Engineer: A cysteine sits amid the helix and strand residues of this site on cytokinin riboside 5'-monophosphate phosphoribohydrolase from Legionella jordanis.

The target is: MRSVAVFLSCQEIKNPVYLSAAEELGRCMAAKNIQLIYGGSSLGLMGNLARALLEKNGKVIGILTHHLREKELEQDGLSQLIFVDDIAQRLRCMRELADAFIAFPGGLGTMEELFNAWNEIRLGLCNKKLGLLNINGYYTPFLEFIAHMHEHGFVSLENKEKLIVAQQVETLLDLIF

The starting 63-residue minibinder is: DDDDEELLRKLERFLRRLAEDDARRTGSKESKKTFNVEVPLFPGMSARLVLRRNRLFISRRRR

The predicted pose of the binder on its target:
């Protein structure tokens, strides 16, 4: 079974654009028999994505740290839980278990996860596909800054192109697999 | 089953990668740290995979 680690926020986001996209991602992954690997929270966008898969009998693995296990497991039903020592190990574990990665619209934690995966791909430590879901143009300013980094010589064209970008869920899933 | 066995292999690889990264960071041939991961089996019971000096141990723990 193919698996995707999805980097996304556990914050309660009320904008229906992001809620609908998270639910669509869950439905599409379930329909394609793609297993979700994520941060394990039942809260916010994380919870919405996981529930969308679970409602369709999709497989979901959550990776949590020991000190947050009870706060992040308010809802049962995950196919598997995995507990690690700290946040850095959680990111590493997600990258080791998944066949590919997707960054969903999010904040600082999502960006940390994205850059960790991207940097490992740059260094040849991982050859897995890395996707960026640019729903409603959320990441367009970020992509402009990445282009700016390239123009100033800090990011090679080769490494810039390792980030696979799409604005729609199904398009991104097709490009990654 | 086969899915559980594959998961355990991936988790062992995860632990070995943590040890390799630590050894590289410290300039050592082998990490002296202990690395572990916990996998709940069912309510009230979990398994803990422990890697120490390249040896893998599995223990059961009550939550």
């Amino acid at each position: 079974m193919r698996s995707v680690a999805v980097f996304l926020s556990c914050q309660e986001i009320k904008n229906p654009v992001y809620l609908s996209a998270a639910e669509e991602l869950g439905r599409c992954m379930a329909a394609k028999n793609i297993q979700l690997i994520y941060g394990g929270s039942s809260l916010g966008l994380m919870g919405n994505l996981a529930r969308a898969l679970l409602e369709k009998n999709g497989k979901v693995i959550g990776i949590l740290t020991h000190h947050l296990r009870e706060k992040e497991l308010e809802q049962d039903g995950l196919s598997q839980l995995i507990f690690v020592d700290d946040i850095a190990q959680r990111l590493r574990c997600m990258r080791e278990l998944a066949d590919a990665f997707i960054a969903f619209p999010g904040g600082l934690g999502t960006m940390e996860e994205l850059f960790n995966a991207w940097n490992e791909i740059r260094l040849g430590l991982c050859n897995k596909k890395l996707g960026l879901l640019n729903i409603n143009g959320y990441y367009t300013p970020f992509l402009e800054f990445i282009a700016h980094m390239h123009e100033h010589g800090f990011v090679s064209l080769e490494n810039k192109e390792k980030l696979i970008v799409a604005q729609q869920v199904e398009t991104l899933l097709d490009l990654i697999f | 089953d086969d899915d559980d066995e594959e998961l355990l292999r991936k988790l062992e690889r995860f632990l070995r990668r943590l040890a390799e990264d630590d050894a590289r960071r410290t300039g050592s041939k082998e990490s002296k740290k202990t690395f572990n991961v916990e996998v709940p089996l069912f309510p009230g019971m979990s398994a803990r995979l422990v890697l120490r000096r390249n040896r893998l141990f599995i223990s059961r723990r009550r939550r």

How do they meet?

Analyst: Every structure and outcome here is a computed prediction, unverified by measurement. The binder's first helix lays Phe14 against the target's Cys93, while its first strand pairs with the target's backbone at Phe83. Each variant mutates the binder and is compared with the baseline, the best design so far.

Engineer: Do tyrosine in place of Leu7, leucine in place of Phe14 and isoleucine in place of Val39 reduce affinity?

Analyst: Yes, predicted affinity falls sharply. Originally, Leu7 and Val39 touch the target's Gln80, and Phe14 spans its Val84, Gln89, Arg92, Cys93 and Glu96. The variant cannot be placed reliably, and no single mutation can be blamed.

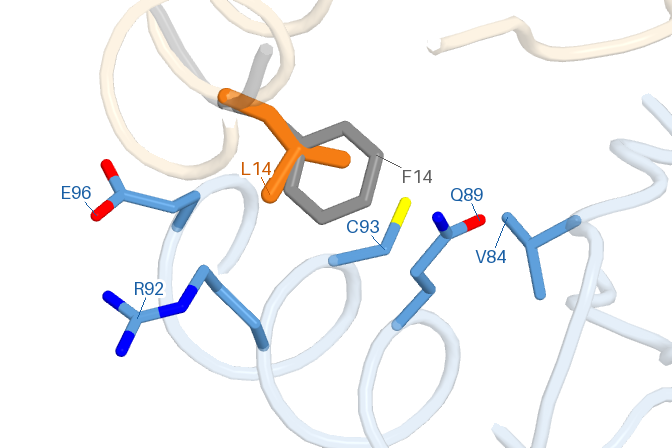
Leucine in place of Phe14, with the old side chain gray, the new one orange, and target residues including Arg92 and Cys93 blue. Dashes in these pictures mark polar contacts in a single prediction; the text counts only contacts that most of the models share.

Engineer: Is the variant with glutamine in place of both Phe14 and Leu18, and tyrosine in place of Glu38, better, worse or the same?

Analyst: Far worse, by prediction. In the baseline, both helix residues rest on the target's Gln89 and Arg92, and Glu38 forms a salt bridge with its Arg69. Polar replacements may undermine that packing, but no dependable complex emerges to show it.

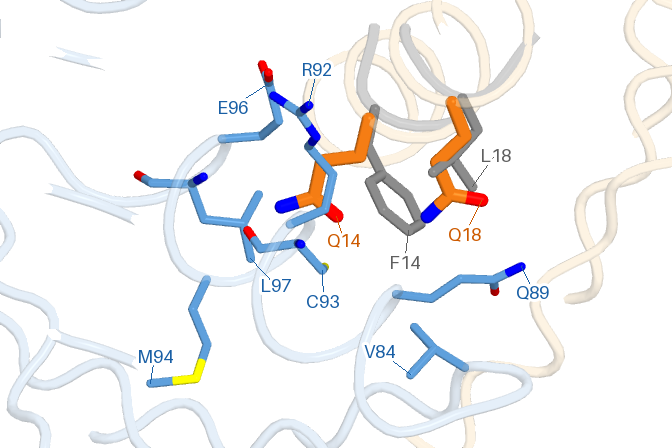
Glutamine in place of Phe14 and Leu18, overlaid on the baseline's pose near target Gln89, Arg92 and Cys93.

Engineer: Do proline in place of Asn36 and arginine in place of both Pro40 and Phe42 weaken binding?

Analyst: No, they greatly strengthen modelled binding, and this becomes the baseline. Arg40 keeps proline's packing against target Leu81 and Phe83, adding a salt bridge to Glu74 and a backbone hydrogen bond to Leu81, despite the target's positive Arg69 nearby. Proline lacks a backbone NH, so replacing it plausibly extends the strand pairing, though that mutation is not isolated. Pro36 gives up a hydrogen bond to target Asp85, and Arg42 grazes target Ser79.

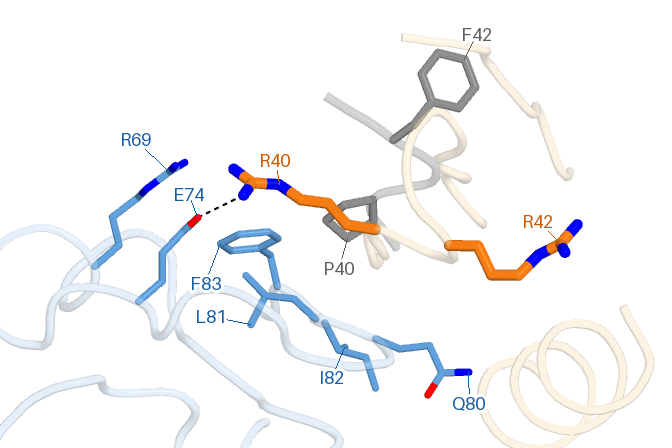
Arginine in place of Pro40 and Phe42, with target Glu74, Leu81 and Phe83.

Engineer: Is the variant with leucine in place of Phe14, isoleucine in place of Pro36 and tyrosine in place of Arg40 a stronger binder?

Analyst: No, it is predicted to be weaker. Leu14 reaches only the target's Arg92 and Cys93, while Tyr40 keeps the backbone bond but loses the salt bridge to target Glu74. Either loss could matter. Ile36 stays peripheral.

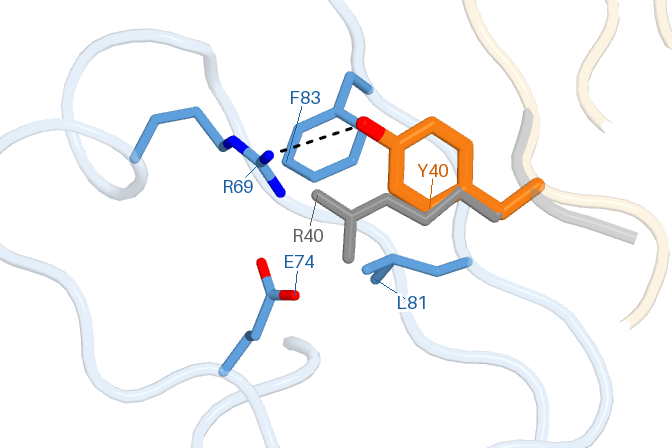
Tyrosine in place of Arg40, with target Arg69, Glu74, Leu81 and Phe83.

Engineer: Comment on whether valine in place of Leu11 favours or disfavours binding.

Analyst: It is expected to do neither. Both side chains lean on target Ile82, so a smaller aliphatic group seems sufficient.

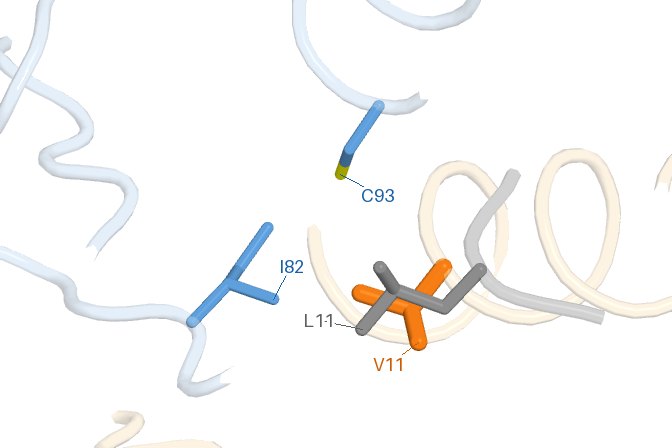
Valine in place of Leu11, with target Ile82 and Cys93.

Engineer: Rate aspartate in place of Arg17, with alanine in place of Arg25, as positive, negative or null for affinity.

Analyst: Null, most likely, as modelled. Position 17 loses its salt bridge and now faces target Glu96 with a like charge, but it stops crowding target Arg92 with a positive one. Those effects may cancel. Position 25 makes no lasting contact either way.

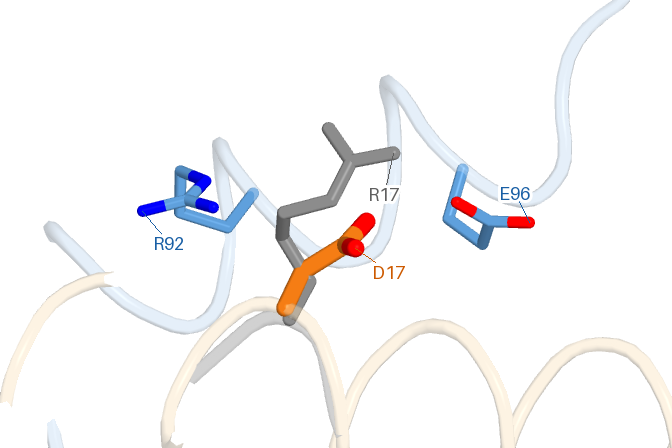
Aspartate in place of Arg17, with target Arg92 and Glu96.

Engineer: Do arginine in place of Lys10, phenylalanine in place of Leu11 and isoleucine in place of Val37 reduce affinity?

Analyst: Yes, computed affinity drops steeply. In the baseline, Lys10 lies against target Leu97, Leu11 meets target Ile82, and Val37 brushes the target's strand. Every replacement is larger, so crowding is plausible, but there is no trustworthy pose to confirm it.

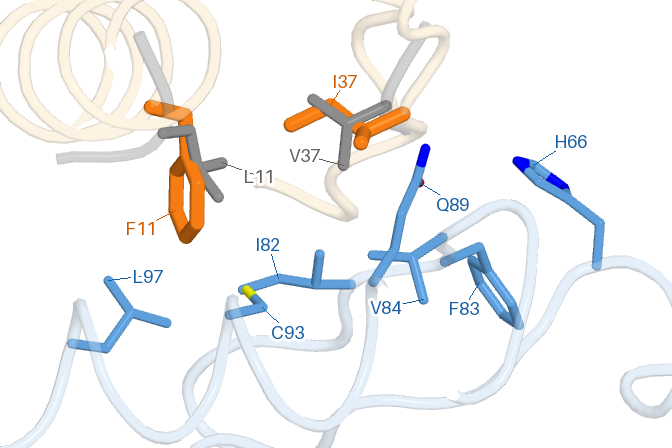
Phenylalanine in place of Leu11 and isoleucine in place of Val37, with target Ile82, Phe83 and Val84.

Engineer: With glutamine in place of Leu7, tyrosine in place of Phe14 and phenylalanine in place of Leu41, is binding better, worse or the same?

Analyst: About the same, by prediction. Tyr14 preserves the ring's contacts and adds a hydrogen bond to target Gln89. Gln7 leaves target Leu97 and hydrogen-bonds to target Gln80, which Phe41 also presses against. The extra contacts bring no evident gain, so the baseline stays.

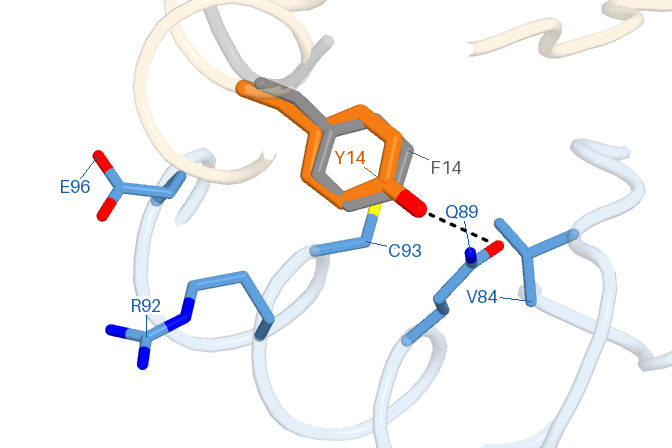
Tyrosine in place of Phe14, with target Val84, Gln89 and Cys93.

Engineer: Does isoleucine in place of Phe14 weaken binding?

Analyst: Yes, predicted binding is far weaker. Isoleucine touches the target's Cys93, Glu96 and Leu97 but loses its Val84, Gln89 and Arg92. This lone mutation suggests that hydrophobicity is insufficient: the patch seems to need an aromatic ring's reach and flat face.

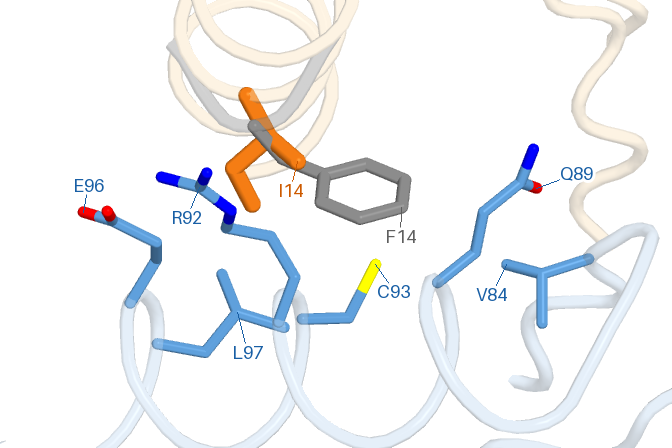
Isoleucine in place of Phe14, with target Val84, Cys93 and Leu97.

Engineer: Does glutamine in place of both Asp4 and Leu18 make a stronger binder?

Analyst: No, a much weaker one in the model. Position 4 still just skims target Gln80, whereas Gln18 trades packing against target Gln89 and Arg92 for a hydrogen bond to the latter. That trade is the likelier cause, since even polar target residues have carbon stretches that leucine can cover.

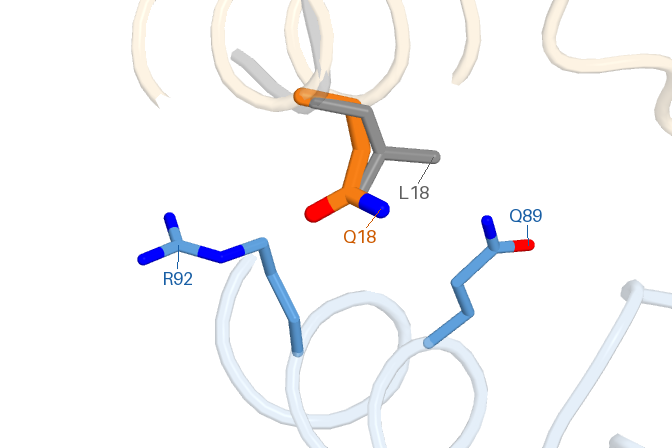
Glutamine in place of Leu18, with target Gln89 and Arg92.

Engineer: Comment on whether asparagine in place of Asp4, with aspartate in place of Arg17, favours or disfavours binding.

Analyst: The pair is predicted to do neither. Asn4 gains a hydrogen bond to target Gln80, and position 17 switches its salt bridge from target Glu96 to target Arg92, perhaps an even exchange.

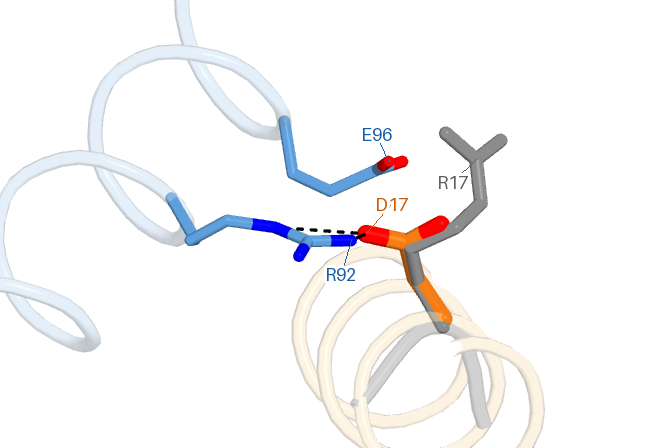
Aspartate in place of Arg17, beside target Arg92 and Glu96.

Engineer: Rate glutamate in place of Asp3 as positive, negative or null for affinity.

Analyst: Null is the expectation. Either acid forms a salt bridge with target Lys59, so the extra length appears unimportant.

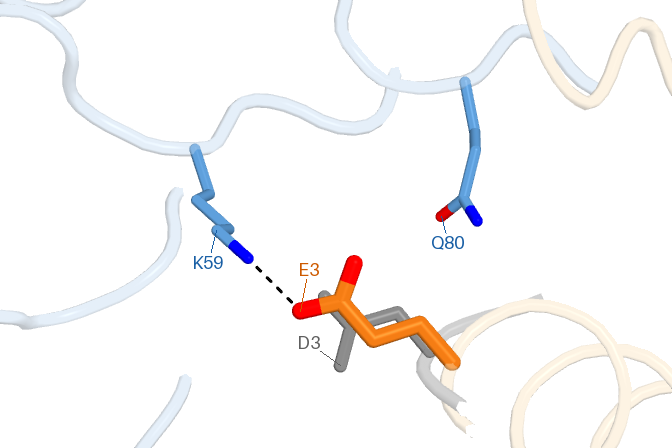
Glutamate in place of Asp3, with target Lys59 and Gln80.

Engineer: Does valine in place of Leu7 reduce affinity?

Analyst: No, it raises predicted affinity and joins the baseline. Valine keeps contact with target Gln80 and releases target Leu97, whose backbone regains a hydrogen bond from binder Lys10. Binder Asp3 also settles against target Lys59. The helix may seat better, but that hydrogen bond also returns in unimproved variants, so the contacts explain little.

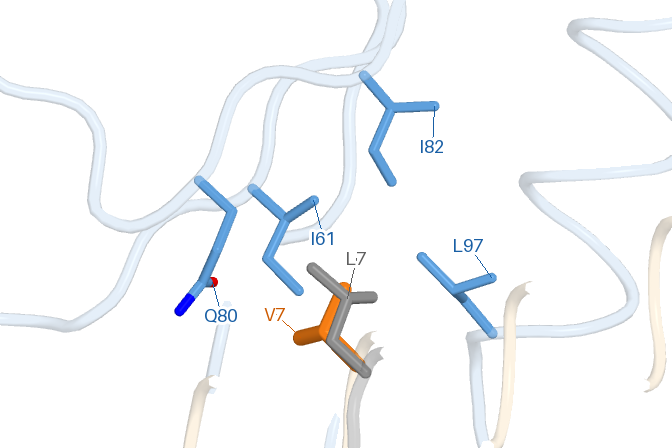
Valine in place of Leu7, with target Gln80, Ile82 and Leu97.

Engineer: Is the variant with leucine in place of Phe14 and phenylalanine in place of Glu38 better, worse or the same?

Analyst: Far worse, as computed. Leu14 loses target Val84 and Gln89, echoing isoleucine there. Phe38 keeps the backbone pairing with target Phe83 but forfeits the salt bridge to target Arg69. Both may contribute.

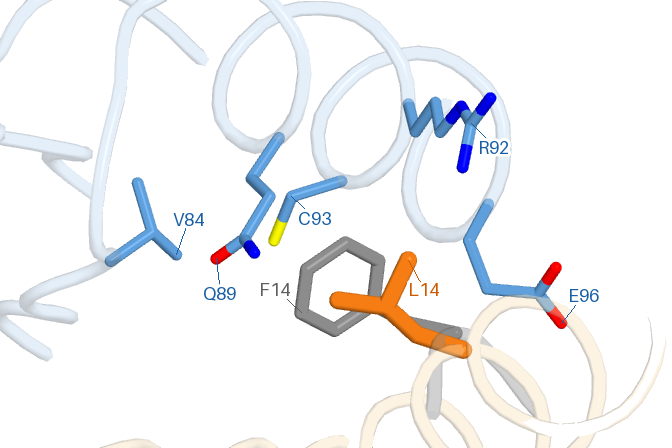
Leucine in place of Phe14, with target Val84, Gln89 and Cys93.

Engineer: Do tyrosine in place of Val37, aspartate in place of Glu38 and valine in place of Arg40 weaken binding?

Analyst: Yes, modelled binding weakens severely, leaving no credible bound arrangement. These mutations alter the strand that pairs with target Leu81 and Phe83. Valine cannot replace arginine's salt bridge to target Glu74, and tyrosine adds bulk, but the cause remains uncertain.

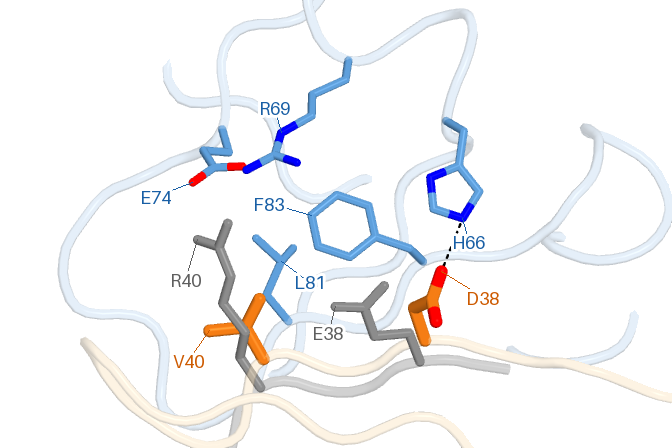
Valine in place of Arg40 and aspartate in place of Glu38, with target Arg69, Glu74 and Phe83.

Engineer: Is the variant with glutamate in place of Arg16 and aspartate in place of Glu38 a stronger binder?

Analyst: No, it is predicted to be roughly equivalent. Position 16 stays off the interface. Asp38 retains the pairing with target Phe83 and swaps the salt bridge with target Arg69 for a hydrogen bond to target His66. Aspartate alone therefore probably does not explain the previous variant's decline.

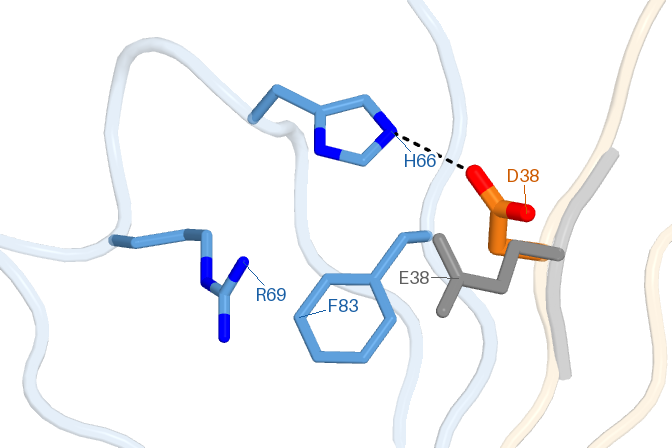
Aspartate in place of Glu38, with target His66, Arg69 and Phe83.

Engineer: Comment on whether aspartate in place of Arg17, with glycine in place of Pro43, favours or disfavours binding.

Analyst: The pair favours predicted binding and is carried forward. Arg17 only grazes target Glu96 in this baseline; Asp17 sits near that like charge but gains a backbone hydrogen bond with target Arg92. Position 43 makes no steady contact, yet neighbouring binder Arg42 gains a hydrogen bond to target Ser79. Since earlier Asp17 variants are neutral, a more flexible loop may be helping, though neither mutation is isolated.

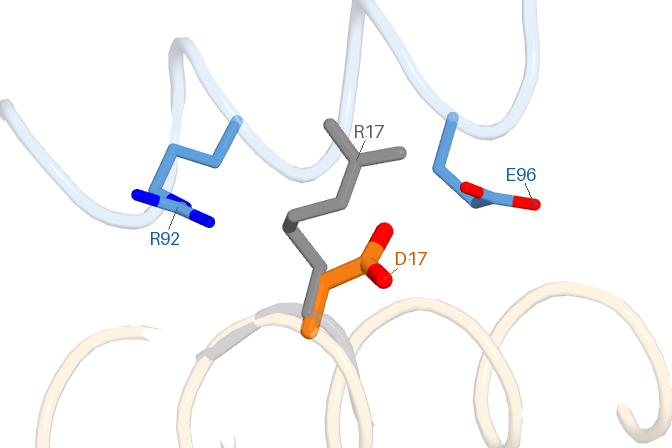
Aspartate in place of Arg17, near target Arg92 and Glu96.

Engineer: Which design is best overall?

Analyst: This latest one, predicted to bind far better than the start, with a confidently modelled interface. It carries Val7, Asp17, Pro36, Arg40, Arg42 and Gly43: DDDDEEVLRKLERFLRDLAEDDARRTGSKESKKTFPVEVRLRGGMSARLVLRRNRLFISRRRR

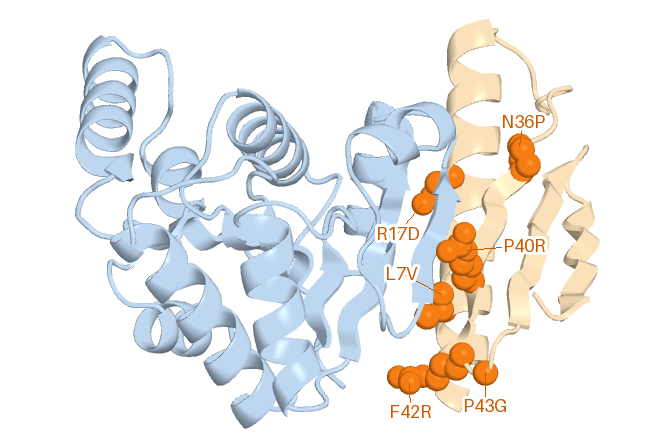
The whole final complex, with the target pale blue, the binder pale orange and side chains that differ from the start as orange spheres.

Engineer: What does this target want from a binder?

Analyst: On the binder's helix, the predictions favour an aromatic ring at 14 over target Cys93, leucine at 18 against target Gln89 and Arg92, valine at 7, and a modest aliphatic residue at 11. Binder Arg13 and Asp21 flank the ring with salt bridges to target Glu96 and Arg92, though neither is varied.

On the strand, they favour backbone pairing from positions 38 and 40 to target Phe83 and Leu81, with either acid at 38 and arginine at 40 facing target Glu74. Binder Arg42 and Gly43 come with gains, but only in combinations.

They argue against leucine, isoleucine or glutamine at 14 and, less certainly, against glutamine at 18, proline at 40, and added bulk at 11 and 37.